The site on the putative uridine kinase C227.14 of Schizosaccharomyces pombe posed a problem of mixed chemistry. Nonpolar side chains lay among acidic and basic ones, and a binder covering such a surface must make up for the water it strips from charged groups. The binder here was a nanobody (VHH). All structures and changes in binding were predicted, not measured.

Target sequence: MALQVDAPDVSSYDELYNRAVELLKHQQRVLIGLAGGPGSGKSTLCAILAKAWNERFGSEIVKIIPMDGFHYSLEELDRFDNPEKARALRGAEWTFDADLFYSLVRLMKKITDRELYAPSFDHAIGDPVVDDICVEPKNRILIFEGNYLLLNKPPWSDACKLYDIKAYLPVEHSVARARVAHRHLVSGLCATEEEAIERTDRNDMINLTFVEKNMVTPDIVLQQLRLKTVKTSSL

Starting nanobody: QWQLVESGGGLVQAGGSLRLSCTASGFTFNRYYMGWYRQTAGNEREWVAFITLGGRTIYADSVKGRFTISRDNAKNTVYLQMNSLKPEDTAVYYCAAISQPGDFDSWGQGTPVTVSS

Here is the predicted structure of the unmutated complex.
Amino acid sequence: MALQVDAPDVSSYDELYNRAVELLKHQQRVLIGLAGGPGSGKSTLCAILAKAWNERFGSEIVKIIPMDGFHYSLEELDRFDNPEKARALRGAEWTFDADLFYSLVRLMKKITDRELYAPSFDHAIGDPVVDDICVEPKNRILIFEGNYLLLNKPPWSDACKLYDIKAYLPVEHSVARARVAHRHLVSGLCATEEEAIERTDRNDMINLTFVEKNMVTPDIVLQQLRLKTVKTSSL
Amino acid sequence: QWQLVESGGGLVQAGGSLRLSCTASGFTFNRYYMGWYRQTAGNEREWVAFITLGGRTIYADSVKGRFTISRDNAKNTVYLQMNSLKPEDTAVYYCAAISQPGDFDSWGQGTPVTVSS
Repeated sequence: MALQVDAPDVSSYDELYNRAVELLKHQQRVLIGLAGGPGSGKSTLCAILAKAWNERFGSEIVKIIPMDGFHYSLEELDRFDNPEKARALRGAEWTFDADLFYSLVRLMKKITDRELYAPSFDHAIGDPVVDDICVEPKNRILIFEGNYLLLNKPPWSDACKLYDIKAYLPVEHSVARARVAHRHLVSGLCATEEEAIERTDRNDMINLTFVEKNMVTPDIVLQQLRLKTVKTSSL
Repeated sequence: QWQLVESGGGLVQAGGSLRLSCTASGFTFNRYYMGWYRQTAGNEREWVAFITLGGRTIYADSVKGRFTISRDNAKNTVYLQMNSLKPEDTAVYYCAAISQPGDFDSWGQGTPVTVSS
């Protein structure tokens, strides 16, 4: 007996997959810079794509490196000229360690024959964790994902020269606003819906607009993830 | 502004030990993987050991179990403890800050190590 369920329609991203696989015929590692503003759903999309592509390829060829591990730590923000502003506006471009990010993109492009490490972000602690993501030689497709990966400002723009494929996931502002406000409420960052919306408007939506107005031209503009109904095989 | 100075090399008998040091001039030391490379006459430099931002260590197969890389971020210094040395370890040893802008061509003068049989 077959059941009908909704599943992600990953076929909309076959162009990106096919371009990456074609490059792997001629180089050991392919770097994808996948940008999208706050509330775009880029992290969810990347997780779904990595799972689907790894299954299609038959190995863990895809590794995701989120930009959120490159936040300045809270201790580092406390050393800024205005620490209260830095903490309040965490998520703005200048609250990320862009030089460290560019350094690790160069490293992972150049050194493909041994394990390397990148930081992650621990949402329970609210801070980065050094050396938490292991990148192995078998990880031949690296997806860097974050708000500012395609920003037309050094060193972000210098990292763009190293991505083999520049991808962008646009989002309608009303959708982004609702998603981000909801996330602030359920995460406990904001106590009320009104506070969540106000914080979203003064921080995340400003960052979204900044990205949209200041990015390099992507190679591929992605569509928002859609569901399709599929039949499941019994057991 | 950016400088790497290696030291601690010398002549040692097979089975002996040496400790190499590399002092970096620059206030971004803790933002880089640090590494040791070595080079014999007529050959390209080969990597020996890396140490990550968080202190994880990665070694070439030829030196695993014999060499130990470490770093002291407060002193802007990386070390290579070399034990159970073999004549094959004879080389000039260089340190590098891995993933500097450009490539690995920014090297110090190196420190020679000779292991006699």

Numbering is sequential along each chain and follows no antibody scheme. Each mutant was built on and compared with the template, meaning the best design up to that point.

S99I replaced the binder's Ser99, in CDR3, which lay against target Ser103 and Leu107 and hydrogen-bonded through its backbone to Ser103 and Arg106. Predicted binding was about level with the template, which was kept. Ile99 touched target Ser103 and Arg106 without those hydrogen bonds, while binder Gln100 reached target Lys110. Gains and losses across the interface may have cancelled.

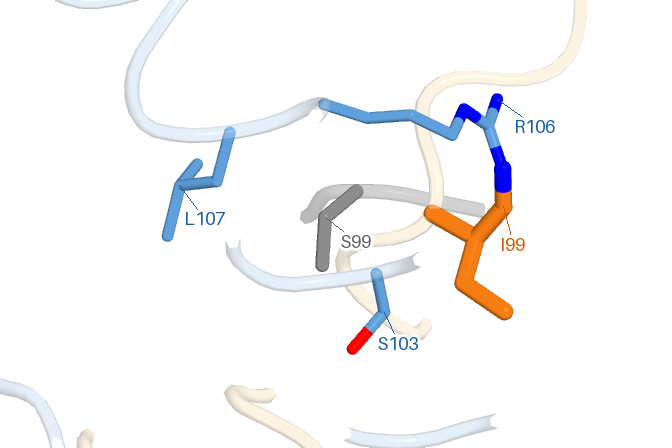
S99I is shown with target Ser103, Arg106 and Leu107, with the old side chain gray, the new one orange and target residues blue. Here and below, any dashes link polar atoms that lie close in one sampled model; the description keeps to bonds found in a majority of the models.

S99Y put an aromatic ring in place of the same serine, against the same target helix. It was likely a setback. Tyr99 could not be placed reliably in the model, so the cause was unclear, though its ring may have been too bulky.

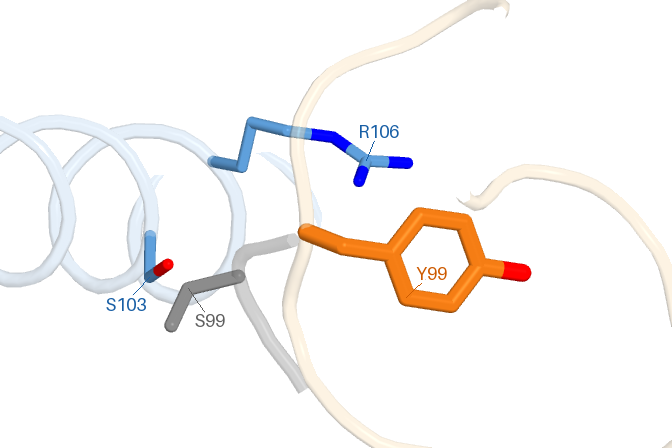
S99Y is shown near target Ser103 and Arg106, with the old binder laid onto the new pose.

R56N changed binder Arg56, in CDR2, which rested on target Tyr117 and Asp131 and hydrogen-bonded to the Asp131 backbone. The substitution was computed to be roughly binding-neutral and was not retained. Asn56 still touched Tyr117 and hydrogen-bonded to Asp131, suggesting that a positive charge was dispensable here.

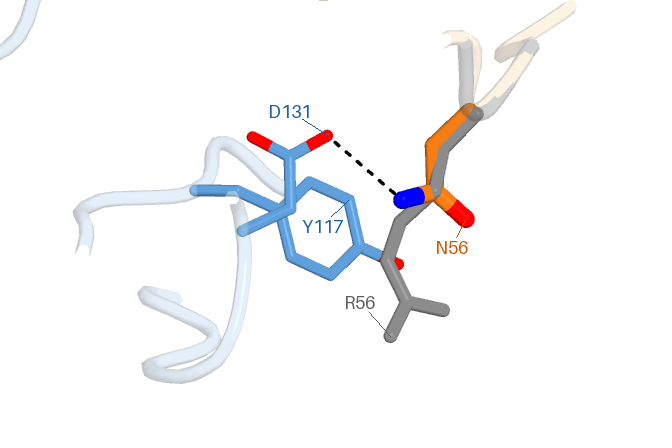
R56N is shown beside target Tyr117 and Asp131.

S99P exchanged binder Ser99, with its contacts to target Ser103, Arg106 and Leu107, for proline. Relative to the template, it greatly strengthened the predicted association, and this mutant became the template. Pro99 lay against the same residues, though without the serine's backbone hydrogen bonds. Proline restricts backbone rotation, so its compact ring may have held CDR3 in a shape suited to the helix, lowering the cost of ordering the loop.

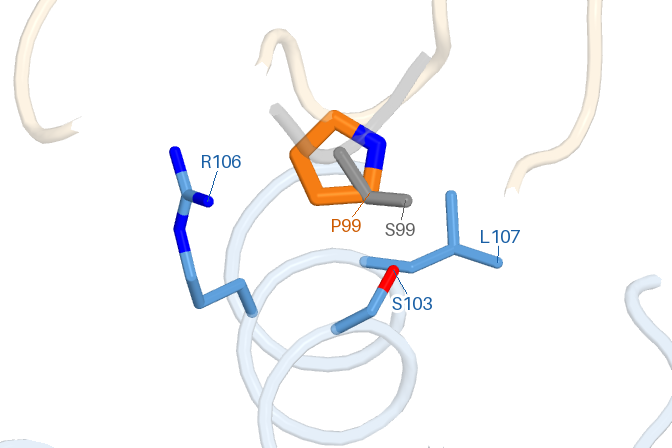
S99P is shown with target Ser103, Arg106 and Leu107.

G54D gave a side chain to binder Gly54, in CDR2, whose backbone hydrogen-bonded to target Asp131. Adding it was expected to make binding much weaker. No dependable pose emerged for Asp54. Its carboxylate may have repelled Asp131, or the loop may have needed backbone angles that only glycine adopts easily.

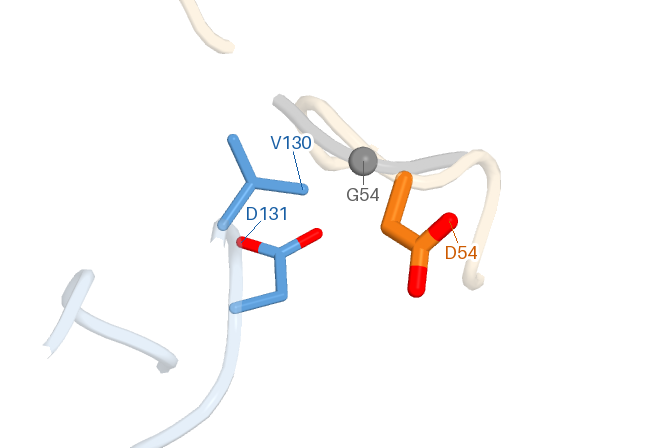
G54D is shown near target Val130 and Asp131.

Y33E+P99E altered two binder loops. Tyr33, in CDR1, had touched target Leu107 and Leu116 and hydrogen-bonded to the Tyr117 backbone, while Pro99 had covered target Ser103, Arg106 and Leu107. The predicted outcome was a steep decline in binding. Neither glutamate could be positioned with confidence. Burying charges against leucines was probably costly, but the damage could not be assigned to either substitution alone.

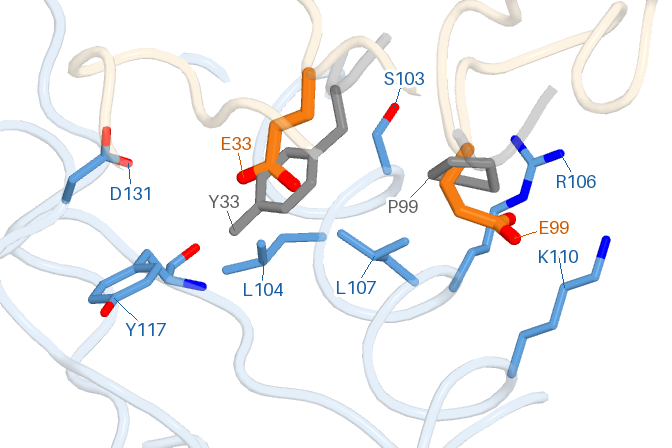
Y33E+P99E is shown with target residues including Ser103, Arg106, Leu107 and Tyr117.

N30Q+F50D changed binder Asn30, a CDR1 residue with no persistent target contact, and Phe50, a CDR2 residue lying against target Ile111 and Arg114. Predicted binding rose above the template's, and both substitutions were carried forward. Gln30 likewise found no lasting partner, whereas Asp50 formed a salt bridge with Arg114. Binder Tyr37, in the framework, gained a hydrogen bond to that arginine, and binder Ile98 reached Ile111, although binder Leu53 drew away from target Leu100. Pairing the arginine's charge was a plausible source of the gain, but neither substitution was tried separately.

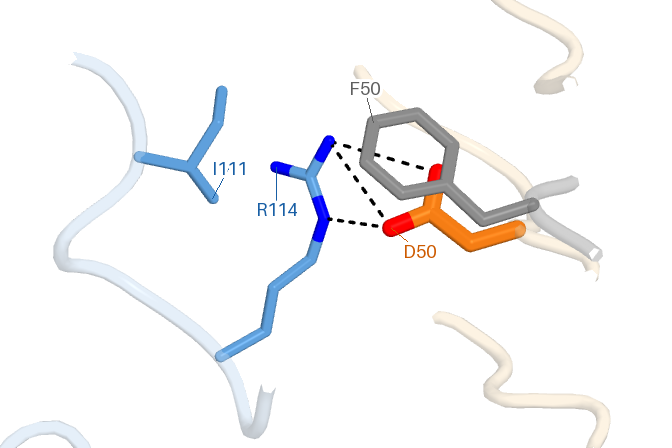
F50D is shown with target Ile111 and Arg114.

L53K replaced binder Leu53, in CDR2, which now only grazed target Leu100, Val130 and Asp131. By prediction, it was a major setback. Lys53 merely brushed Leu100 and Asp131 and formed no salt bridge. A charge in these partly nonpolar surroundings may have lost hydration without compensation.

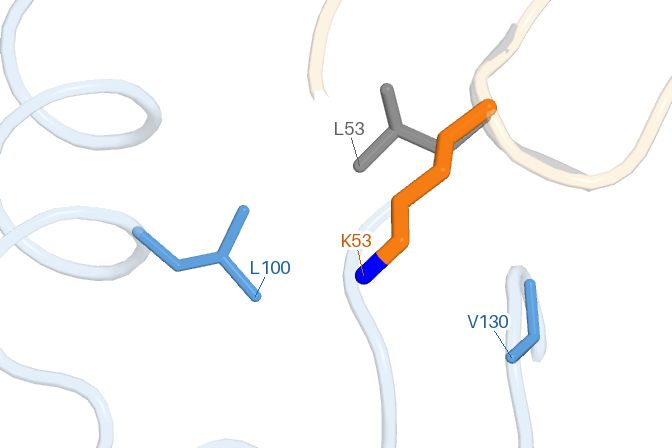
L53K is shown near target Leu100 and Val130.

L53Y exchanged the same lightly engaged leucine for tyrosine. This was a computed loss for binding. Tyr53 pressed against target Leu100, Leu104 and Val130, but the backbone hydrogen bond from binder Gly54 to target Asp131 disappeared. Accommodating the ring may have shifted CDR2 at a cost greater than the added packing repaid.

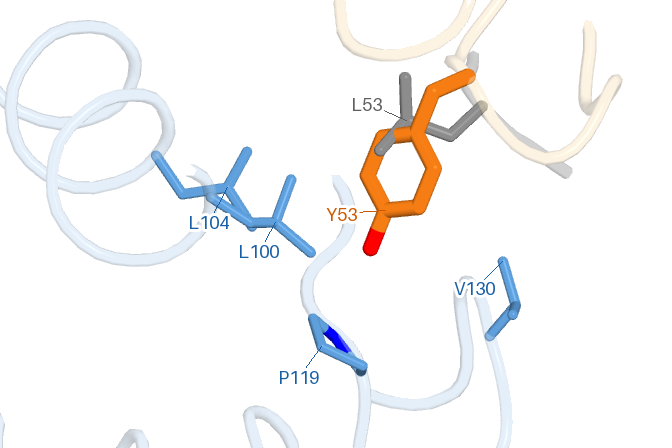
L53Y is shown with target Leu100, Leu104, Pro119 and Val130.

L53F placed a ring without a hydroxyl where binder Leu53 skimmed target Leu100, Val130 and Asp131. Relative to the template, it weakened the modelled association. Phe53 met target Leu100 and Leu104, while binder Arg56 stopped resting on Asp131. Both aromatic mutants thus disturbed a neighbour's hold on Asp131, which pointed to bulk rather than the hydroxyl as the problem.

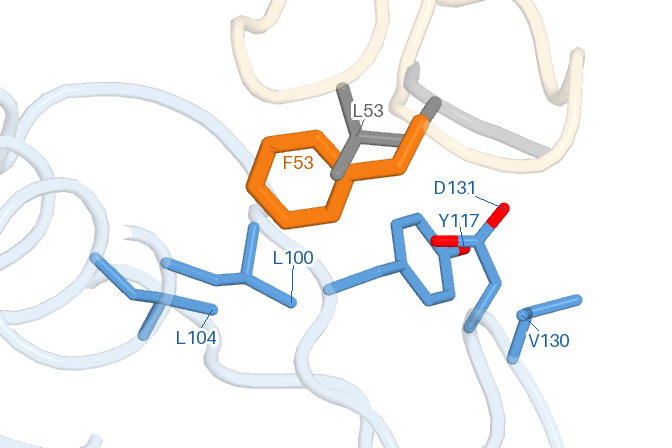
L53F is shown with target Leu100, Leu104, Tyr117, Val130 and Asp131.

I98L moved the side-chain branch of binder Ile98, in CDR3, which touched target Leu107 and Ile111. Adding it was expected to make binding tighter, and the mutant became the template. Leu98 kept only the Ile111 contact, so the contacts did not explain the gain. Leucine, branching farther from the backbone, may have fitted the loop with less strain.

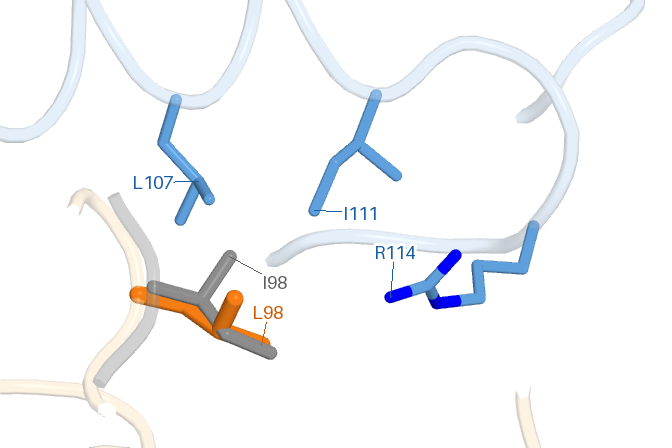
I98L is shown with target Leu107, Ile111 and Arg114.

I58R changed binder Ile58, in CDR2, which lay against target Glu115. The computed outcome for binding was a decline. Arg58 kept that contact and hydrogen-bonded to the Glu115 backbone, but sat near the like charge of target Arg114. Elsewhere, binder Tyr37 lost its hydrogen bond to Arg114, binder Leu98 left target Ile111, and a salt bridge from binder Asp105 to target Lys110 broke. Replacing the isoleucine may have unsettled this side of the interface, outweighing a salt bridge gained between binder Arg31 and target Asp99.

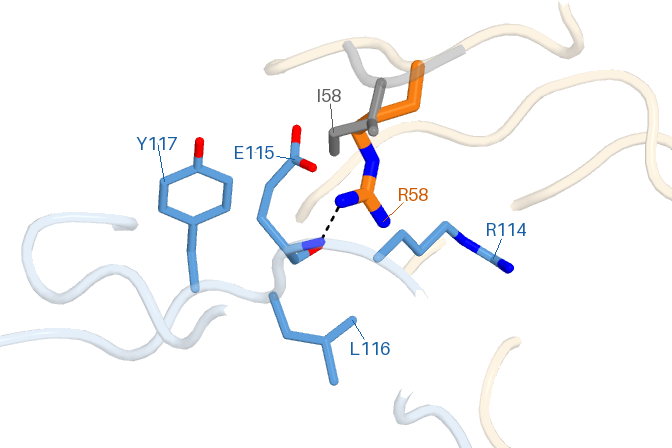
I58R is shown with target Arg114, Glu115, Leu116 and Tyr117.

I58H put histidine in place of the same isoleucine, against target Glu115. Predicted binding fell far below the template's. His58 made only glancing contact with target Glu115 and Tyr117, and binder Tyr37, Leu98 and Asp105 lost the same interactions as with arginine. Because histidine is mostly uncharged at neutral pH, loss of the isoleucine's fit seemed a better explanation for both mutants than repulsion.

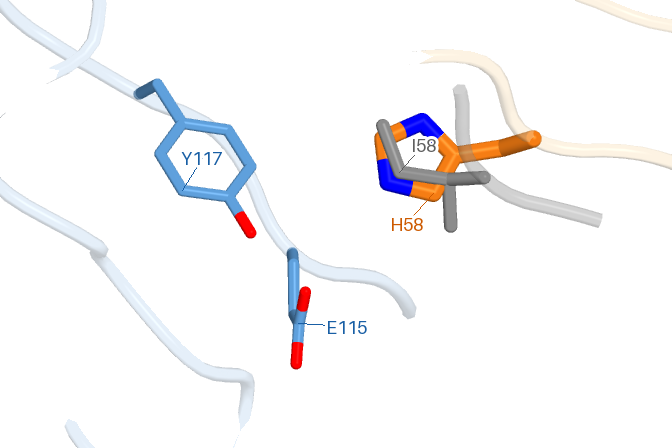
I58H is shown beside target Glu115 and Tyr117.

L53E introduced an acid at binder Leu53, which lightly touched target Leu100, Val130 and Asp131. It was likely a severe setback. Glu53 scarcely reached Val130 and Asp131, and the contacts of binder Leu98 and Asp105 with target Ile111 and Lys110 were lost. Since lysine had also fared very poorly, the position appeared to disfavor charge of either sign.

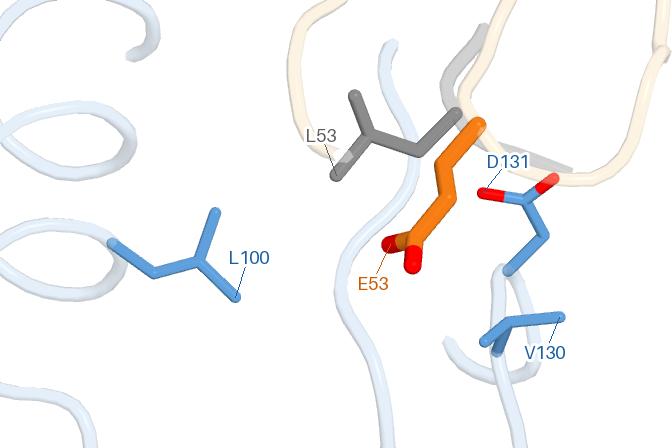
L53E is shown near target Leu100, Val130 and Asp131.

The best design overall carried N30Q+F50D+I98L+S99P. It was predicted to bind far better than the starting nanobody, and its interface was modelled with confidence.

Final sequence: QWQLVESGGGLVQAGGSLRLSCTASGFTFQRYYMGWYRQTAGNEREWVADITLGGRTIYADSVKGRFTISRDNAKNTVYLQMNSLKPEDTAVYYCAALPQPGDFDSWGQGTPVTVSS

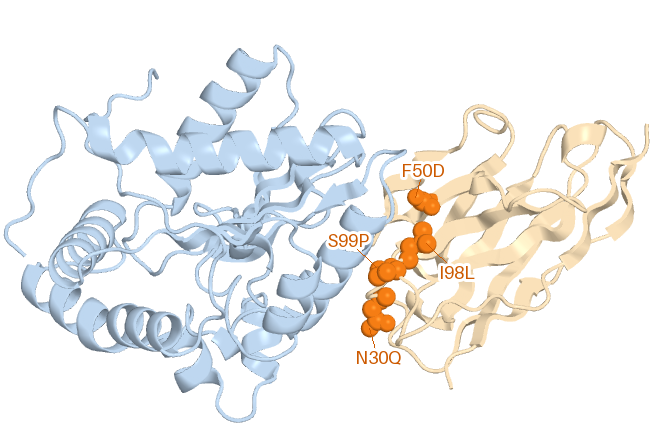
The whole final complex is shown with the target pale blue, the binder pale orange and the side chains that differ from the start as orange spheres.

For this target, the predictions favored compact nonpolar side chains against the helix: proline at binder position 99, on target Ser103, Arg106 and Leu107, and leucine at 98, on the adjoining Ile111. Binder Tyr33 covered target Leu107 and Leu116 and hydrogen-bonded to the Tyr117 backbone. The favored design also paired the target's charges. Target Arg114 met binder Asp50 (tested only together with Gln30), Tyr37 and Trp47, while target Asp97 and Lys110 formed salt bridges with binder Arg31 and Asp105, respectively. Target Asp131 took hydrogen bonds from binder Thr52, Gly54 and position 56, where arginine and asparagine served about equally.

The predictions also favored keeping the binder's Leu53, Gly54 and Ile58. They argued against charges or aromatic rings at 53, aspartate at 54, arginine or histidine at 58, tyrosine at 99, and glutamates at 33 and 99 together. Added contact was a poor guide by itself, since a side chain that touched more of the target could cost other binder residues their interactions.